Fitting a nanobody to a response regulator domain

A surface that mixes hydrophobic side chains with carboxylates sets a binder two tasks: covering the greasy atoms while leaving the charges either a polar partner or access to water. This site, on a response regulatory domain-containing protein from Archangiaceae, posed that problem for a nanobody. All structures here were generated by modelling, and all effects on binding were predicted from those interfaces rather than measured.

Target sequence: MVEDNEDIREGLTDLLESEGYSVVGTASAEDGLARLRTEVFHLVITDYMLPGENGGWMLEQAEREQRLRDTPAVMITAHPRVKPPPGVRLVHKPLDIDDFLRLVDHSVRPPPRAVGA

Starting nanobody: EVQLQASGGGLVQAGGSLRLSCAASRSLSSFLRMGWYRQAPGKQRELVASITLRGGTNYPDSVKGRFAISRDNAENTVYLQMNSLKPEDTAVYYCNTLDLNANVFWGQGTQVTVSS

Modelled complex:
């Protein structure tokens, strides 16, 4: 999860961990990309608007480096005209907490056997 | 629009206790984090307690062990229990909320005065 606001990042981490997810939160797209290079995830969530490089850049770089392959990716934005990278789900703000939890639950990749791969 | 009403301030002797209340016009489940801040004259506003939607709490060292934040979802109210009060706790206390869209809503302040 990439979210530059520390309070939101901490609150979402606490929320998701209480739902049983293991969460890695970063404050920037650059840090998010570094984690994608070294760890495997079942879902990537990022804001589009970040300090420095945006969330779209992170996802494009991760895909170019084959670090995002088959991992579901969600990009969240308040900006009406953002075009997501191919295969990335774009979700528009505003979201409430219940909508966010449903988004995560629907988006997270189950173990490979459960996906029917 | 979210409205927050803070209350419970007053004058108390050092070593005493106060409980502040912050009533919200919207369900507390709408907020990712709720917090109490204080501002003494000539100082910056500072965090004194925060609580997440799932009940995770955070306190600075200056109040840890003396202050406790809690919430009552049925009453849409966040509380700050302040124990072992010191004259340096004298400030205007504010509550706020943060939604997941980065909106921050502030309540009106309530004065807490701790006399020696």
């Amino acid at each position: 999860m990439v979210e530059d606001n520390e309070d939101i990042r901490e609150g979402l981490t606490d929320l998701l961990e209480s739902e049983g997810y293991s969460v890695v939160g970063t404050a920037s797209a650059e840090d998010g990309l570094a984690r994608l290079r070294t760890e495997v995830f079942h879902l990537v969530i990022t804001d589009y608007m970040l300090p420095g490089e945006n969330g779209g850049w992170m996802l494009e770089q991760a895909e170019r480096e084959q670090r995002l392959r088959d991992t579901p990716a969600v990009m969240i934005t308040a900006h009406p005209r953002v075009k997501p990278p191919p295969g990335v789900r774009l979700v528009h703000k505003p979201l409430d907490i219940d909508d966010f939890l449903r988004l995560v639950d629907h988006s997270v990749r189950p173990p490979p056997r459960a996906v029917g791969a | 629009e979210v409205q927050l009403q803070a209350s419970g301030g007053g004058l108390v002797q050092a070593g005493g206790s106060l409980r502040l209340s912050c009533a919200a016009s919207r369900s507390l489940s709408s907020f990712l984090r709720m917090g109490w801040y204080r501002q003494a004259p000539g100082k910056q506003r500072e965090l004194v307690a925060s609580i997440t939607l799932r009940g995770g709490t955070n306190y600075p060292d200056s109040v840890k062990g003396r202050f406790a934040i809690s919430r009552d979802n049925a009453e849409n109210t966040v509380y700050l229990q302040m124990n072992s009060l010191k004259p340096e706790d004298t400030a205007v206390y504010y509550c706020n909320t943060l939604d997941l869209n980065a909106n921050v809503f502030w309540g009106q302040g309530t004065q807490v005065t701790v006399s020696s």

Numbering ran sequentially along each chain, without an antibody scheme. In the starting model, Leu32 of the nanobody's CDR1 lay against target Ile8, Gly11, Leu12 and Ile97, while Arg33 paired with target Asp7. CDR2 met the target helix at Asp14 and Ser18, and CDR3 reached from target Asp7 and Ile8 to the loop around Leu95. Each candidate was made from the parent, the best design so far, and compared with it.

The first candidate, S29Y+A102Y, was expected to be a weaker binder than the starting design. Ser29 in CDR1 had only grazed target Ile97, as had Ala102 in CDR3 at target Ile8. With both tyrosines present, the nanobody could not be placed reliably. Crowding was a possible cause, but neither mutation could be singled out.

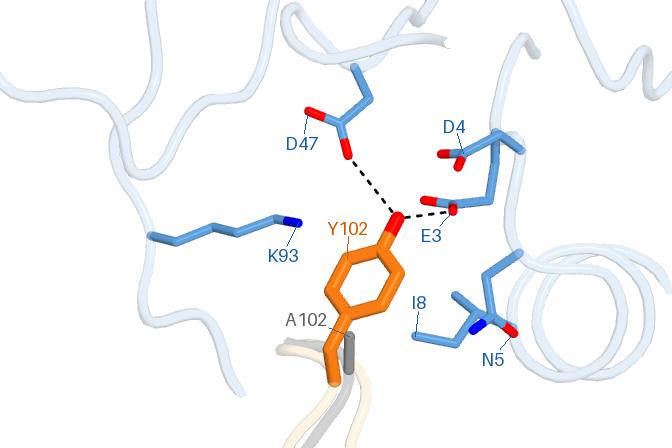
A102Y, with the old side chain in gray, the new one in orange, and target residues including Glu3, Ile8 and Asp47 in blue. Each close-up shows one of several predicted models, with close polar atoms joined by dashes; the discussion ignores those that don't recur across predictions.

L100I, in CDR3, was favored by the calculation and became the parent. Leucine had rested against target Leu95, Asp96 and Ile97; isoleucine kept those neighbors and also reached Leu12 and Phe100. The two side chains are isomers, so moving the branch closer to the backbone probably improved the fit to this hydrophobic patch.

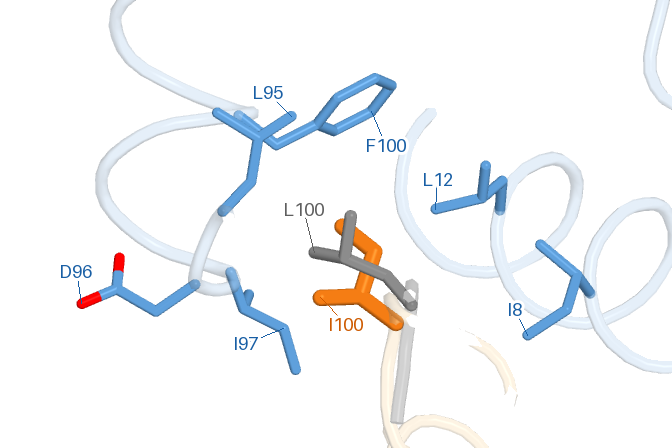
L100I among target Leu12, Leu95, Asp96, Ile97 and Phe100.

G56R, in CDR2, was expected to give a stronger binder and was carried forward. Glycine had scarcely reached target Asp14, whereas arginine lay along both Glu10 and Asp14. A long, positive side chain plausibly suited this acidic face of the helix, although no salt bridge appeared at this stage.

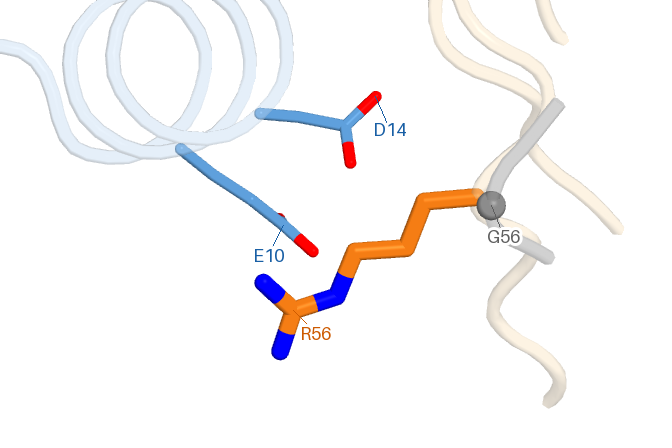
G56R beside target Glu10 and Asp14.

R54F, also in CDR2, was disfavored. Arginine had contacted target Asp14, Leu15 and Ser18, with a hydrogen bond to Ser18 and a salt bridge to Glu19. Phenylalanine retained only the packing against Leu15 and Ser18, which apparently could not make up for the lost polar interactions.

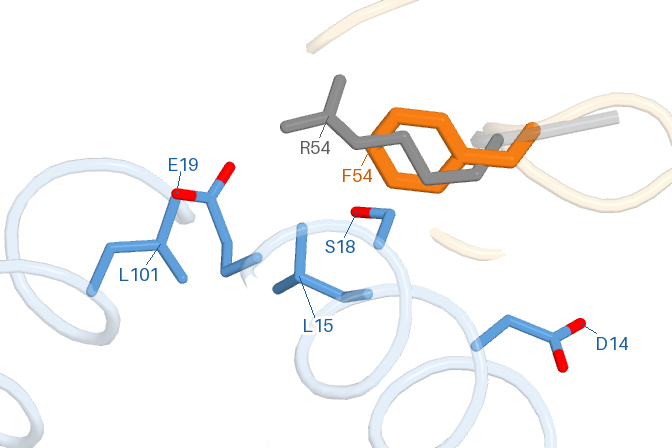
R54F near target Asp14, Leu15, Ser18 and Glu19.

With L98F in CDR3, the candidate was expected to be a weaker binder. Leucine had touched target Asp7 and Ile8, but the ring touched only Asp7. New contacts elsewhere, from nanobody Thr52 to target Gly11 and from nanobody Asn101 to target Leu95, did not rescue it.

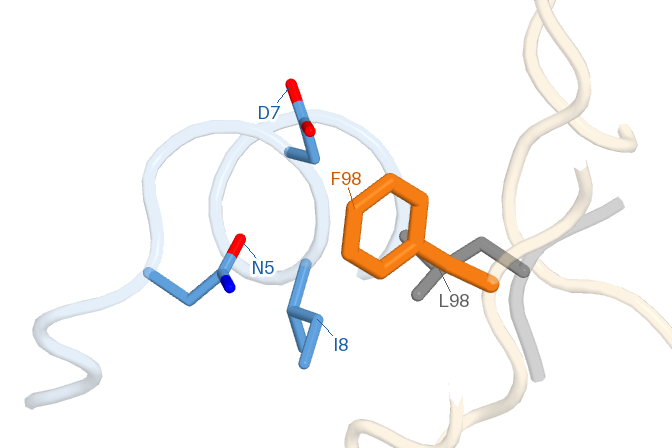
L98F with target Asn5, Asp7 and Ile8.

The pair F31Y+L98F was also disfavored by the calculation. CDR1 position 31 stayed at the fringe of target Ile97, and this time Phe98 kept both target Asp7 and Ile8. Losing Ile8 therefore could not explain both phenylalanine results; the ring may simply have fitted less well than an aliphatic side chain.

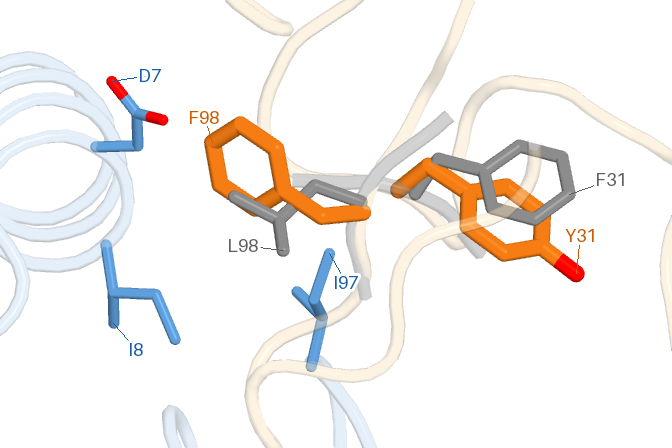
F31Y+L98F with target Asp7, Ile8 and Ile97.

F31Y+R33K was favored, and both CDR1 mutations entered the parent. Lys33 preserved the salt bridges that the parent's arginine made with target Asp7 and Glu10, and Tyr31 remained peripheral. Elsewhere, nanobody Asn58 gained a hydrogen bond to target Glu10. That bond may have helped, but neither mutation was tested alone, so the credit belonged to the pair.

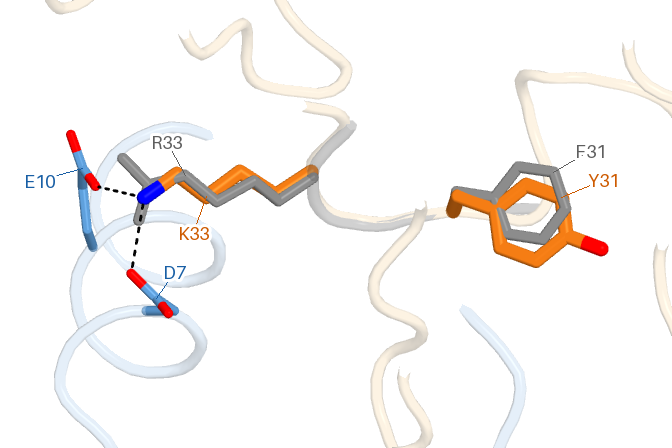
F31Y+R33K with target Asp7 and Glu10.

The candidate carrying S29V+S30G+L98I was expected to be a stronger binder and replaced the parent. Nanobody positions 29 and 30 still only brushed target Ile97, and Ile98 met target Asp7 and Ile8 as leucine had. The contacts did not explain the gain or show which mutation mattered.

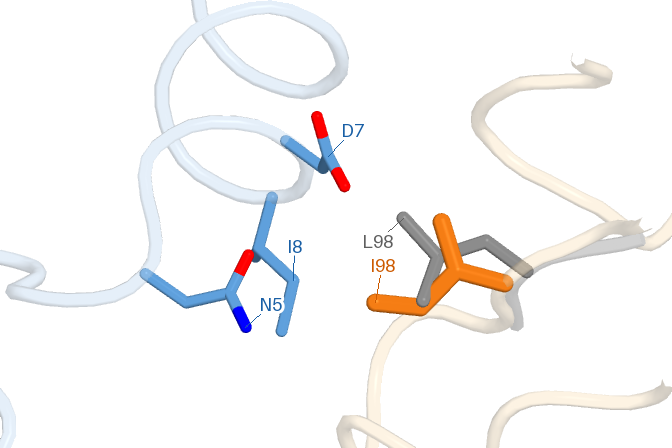
L98I beside target Asn5, Asp7 and Ile8.

I100N was disfavored by the calculation. In this parent, isoleucine nestled against target Leu12, Leu95, Asp96 and Phe100. Asparagine exchanged that packing for a hydrogen bond to the Leu95 backbone. An amide must give up bonds to water to make such a bond, so it was probably poor compensation for the hydrophobic contact.

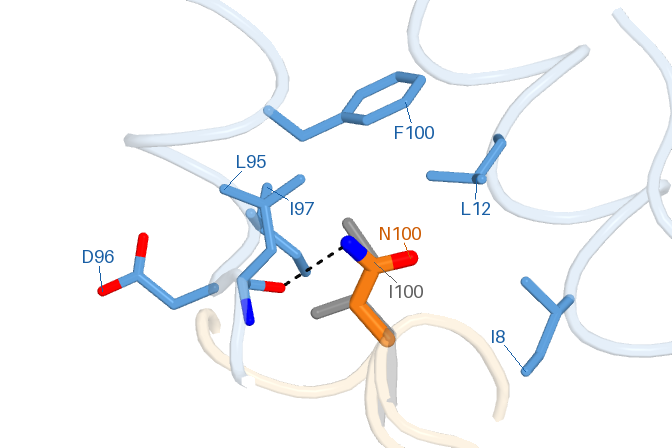
I100N among target Leu12, Leu95, Asp96 and Phe100.

A102Y, now tried alone, was expected to make a much weaker binder. Where alanine had just skimmed target Ile8, tyrosine pressed against Glu3, Asn5 and Ile8 and formed hydrogen bonds with Glu3, Asp4 and Asp47. Those additions did not account for the decline. The ring may have crowded the interface or stripped water from the carboxylates, costs that contacts alone would hide.

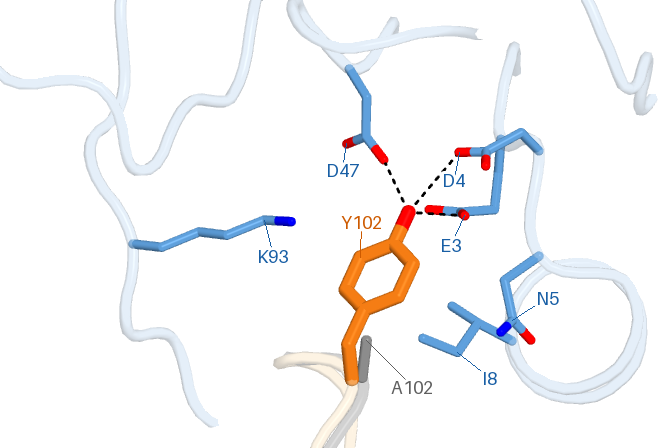
A102Y near target Glu3, Asp4, Asn5, Ile8 and Asp47.

V29I+L32S+I100V was strongly disfavored, and no dependable arrangement of the complex emerged. Nanobody Val29 had been marginal, but Leu32 had covered target Ile8, Gly11, Leu12 and Ile97, and Ile100 the adjoining patch. Shortening both side chains, and making one polar, probably undermined the hydrophobic center of the interface.

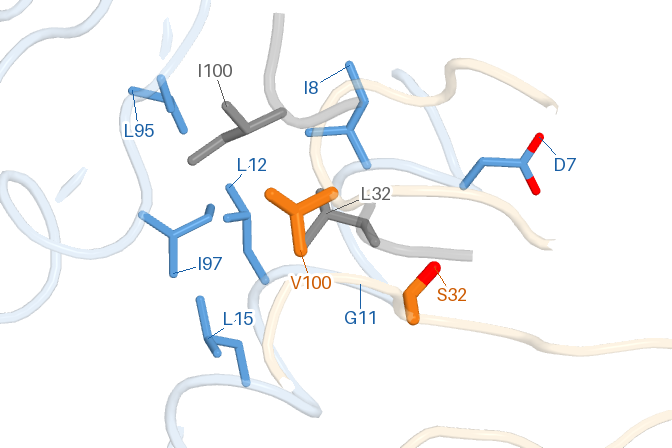
L32S and I100V with target Ile8, Gly11, Leu12, Leu95 and Ile97.

After T52N in CDR2, the nanobody was expected to be a weaker binder. Threonine had leaned on target Glu10 and Asp14 while hydrogen bonding to Asp14. Asparagine kept the bond but lost the packing, and nanobody Leu32 lost touch with target Gly11. Threonine's branched shape seemed to matter alongside its hydroxyl.

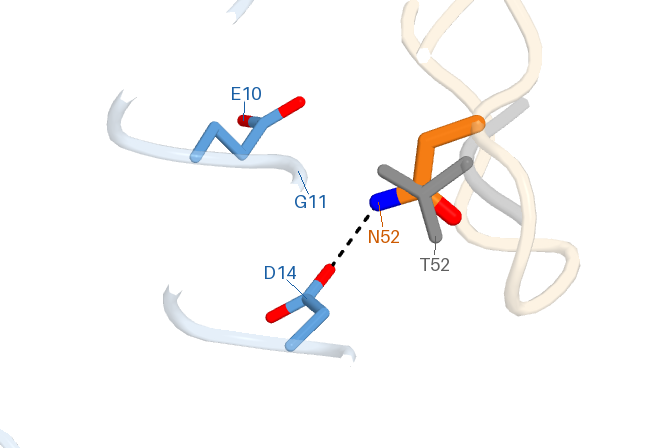
T52N beside target Glu10, Gly11 and Asp14.

R54S+D99Y was heavily disfavored by the calculation. In this parent, Arg54 lay against target Asp14 and Ser18 without its earlier polar bonds, and Asp99 in CDR3 hardly met target Ile8. The candidate's position on the target was too uncertain to interpret, so the shorter serine, the bulkier tyrosine or both could have been responsible.

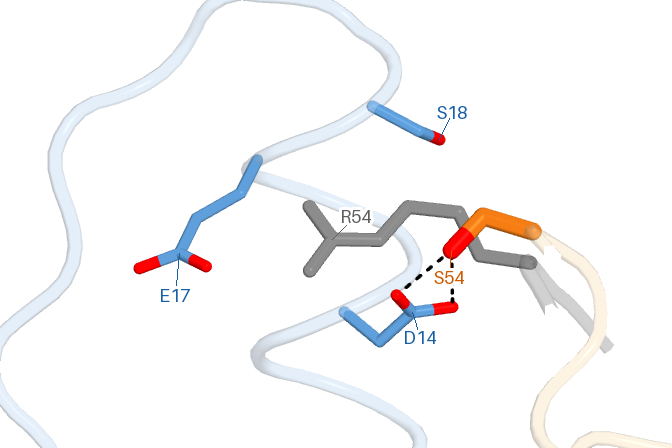
R54S near target Asp14, Glu17 and Ser18.

For L32Y+A102M, the expectation was a far weaker binder. Both nanobody side chains grew near target Ile8, and the modelling yielded no trustworthy complex. Tyrosine may have been too large for leucine's place against target Gly11 and Leu12, although methionine at position 102 could also have caused crowding.

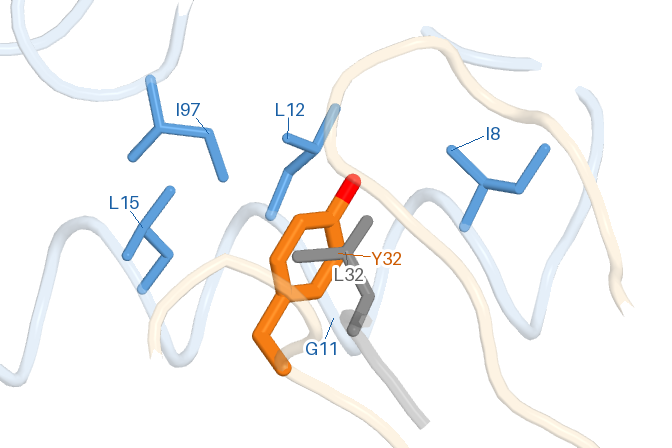
L32Y among target Ile8, Gly11, Leu12, Leu15 and Ile97.

L32G+I100V was strongly disfavored as well, again without a reliable binding geometry. Glycine removed the side chain that had spanned target Ile8, Leu12 and Ile97, and valine shortened the one reaching target Phe100. Lost hydrophobic packing was the likely cause, but I100V never appeared without a mutation of Leu32, so its own effect remained unknown.

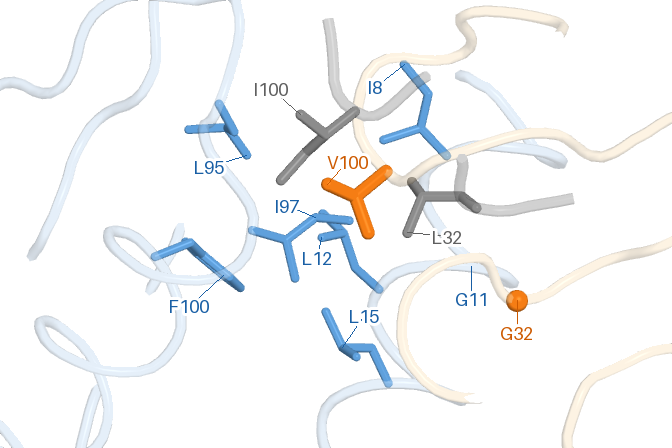
L32G+I100V with target Ile8, Leu12, Leu95, Ile97 and Phe100.

The R54Y+A102G candidate was expected to be a weaker binder than the parent. Tyr54 kept target Ser18, gained Leu15 and hydrogen bonded to Glu19, but gave up arginine's contact with Asp14. Gly102, like alanine, made little contact with target Ile8. Either the loss of positive charge or a more flexible CDR3 might have outweighed the new bond.

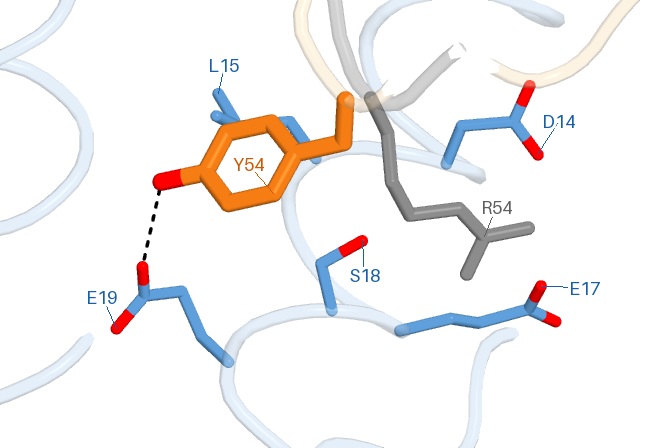
R54Y beside target Asp14, Leu15, Ser18 and Glu19.

G30R+R54Y+D99T was disfavored too. Tyr54 made the same exchange of contacts, while nanobody Arg30 and Thr99 stayed at the margins. Ala102 settled against target Ile8, but nanobody Leu32 lost target Ile97 and nanobody Ile100 lost target Leu95. Mutations around the rim thus appeared able to disturb the central packing.

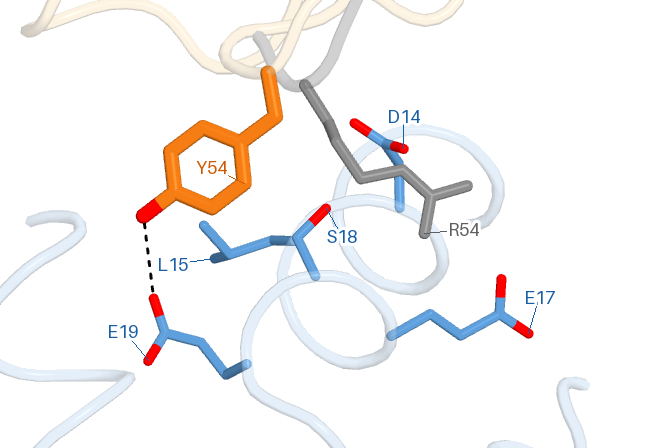
R54Y with target Asp14, Leu15, Glu17, Ser18 and Glu19.

R54F+A102G was expected to give a much weaker binder, and the parent stood. Phe54 touched target Asp14, Leu15 and Ser18, and Gly102 remained at the edge of target Ile8, so lost packing was no explanation. This candidate differed from R54Y+A102G only by a hydroxyl, which suggested that a wholly nonpolar ring was especially unsuited to the acidic surroundings.

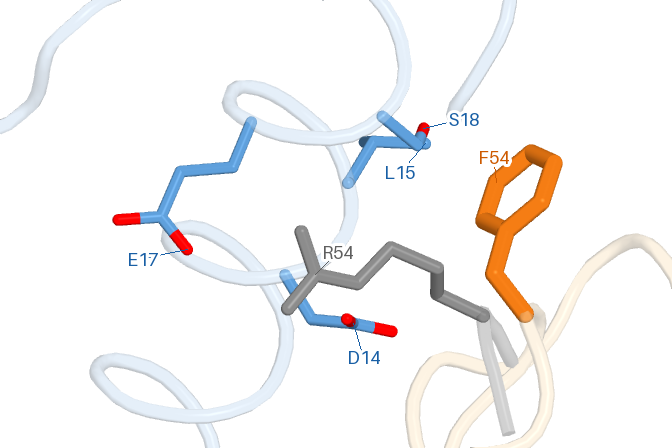
R54F near target Asp14, Leu15, Glu17 and Ser18.

The best design overall carried S29V+S30G+F31Y+R33K+G56R+L98I+L100I. It was expected to be a much stronger binder than the starting nanobody, although confidence in its modelled interface was only moderate.

Final nanobody: EVQLQASGGGLVQAGGSLRLSCAASRSLVGYLKMGWYRQAPGKQRELVASITLRGRTNYPDSVKGRFAISRDNAENTVYLQMNSLKPEDTAVYYCNTIDINANVFWGQGTQVTVSS

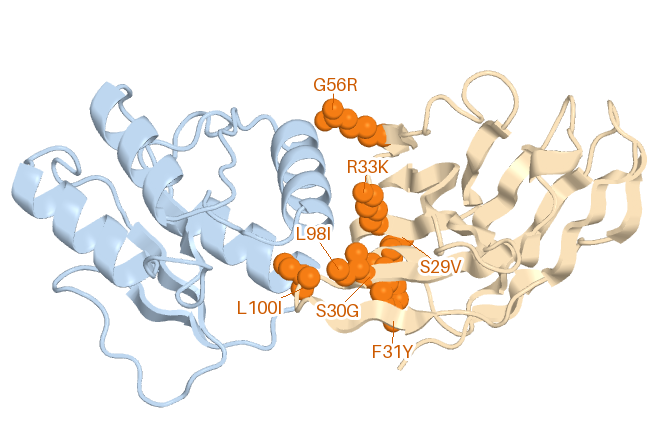
The whole final complex, with the target in pale blue, the nanobody in pale orange and the side chains that differ from the start as orange spheres.

For this target, the predictions favored a center of branched aliphatic side chains: nanobody Leu32 against target Ile8, Gly11, Leu12 and Ile97, Ile98 against target Asp7 and Ile8, and Ile100 against target Leu12, Leu95 and Phe100. The evidence was clearest at position 100, where single mutations placed isoleucine above both leucine and asparagine.

Around that center, they favored positive and polar partners for the acidic helix. Lys33 paired with target Asp7 and Glu10, Arg56 formed a salt bridge with target Asp14 in the final model, and every candidate that replaced Arg54 was disfavored. Hydrogen bonds ran from nanobody Thr52 to target Asp14, from Asn58 to target Glu10, and from Asn101 to the backbone of target Leu95.

The predictions argued against aromatic rings at nanobody positions 54, 98 and 102, and against asparagine at 52 or 100. They also discouraged replacing Leu32, though that was tested only in combinations. Extra contacts or a new hydrogen bond did not guarantee a better prediction, and the favored candidates all kept the aliphatic center and its positively charged rim.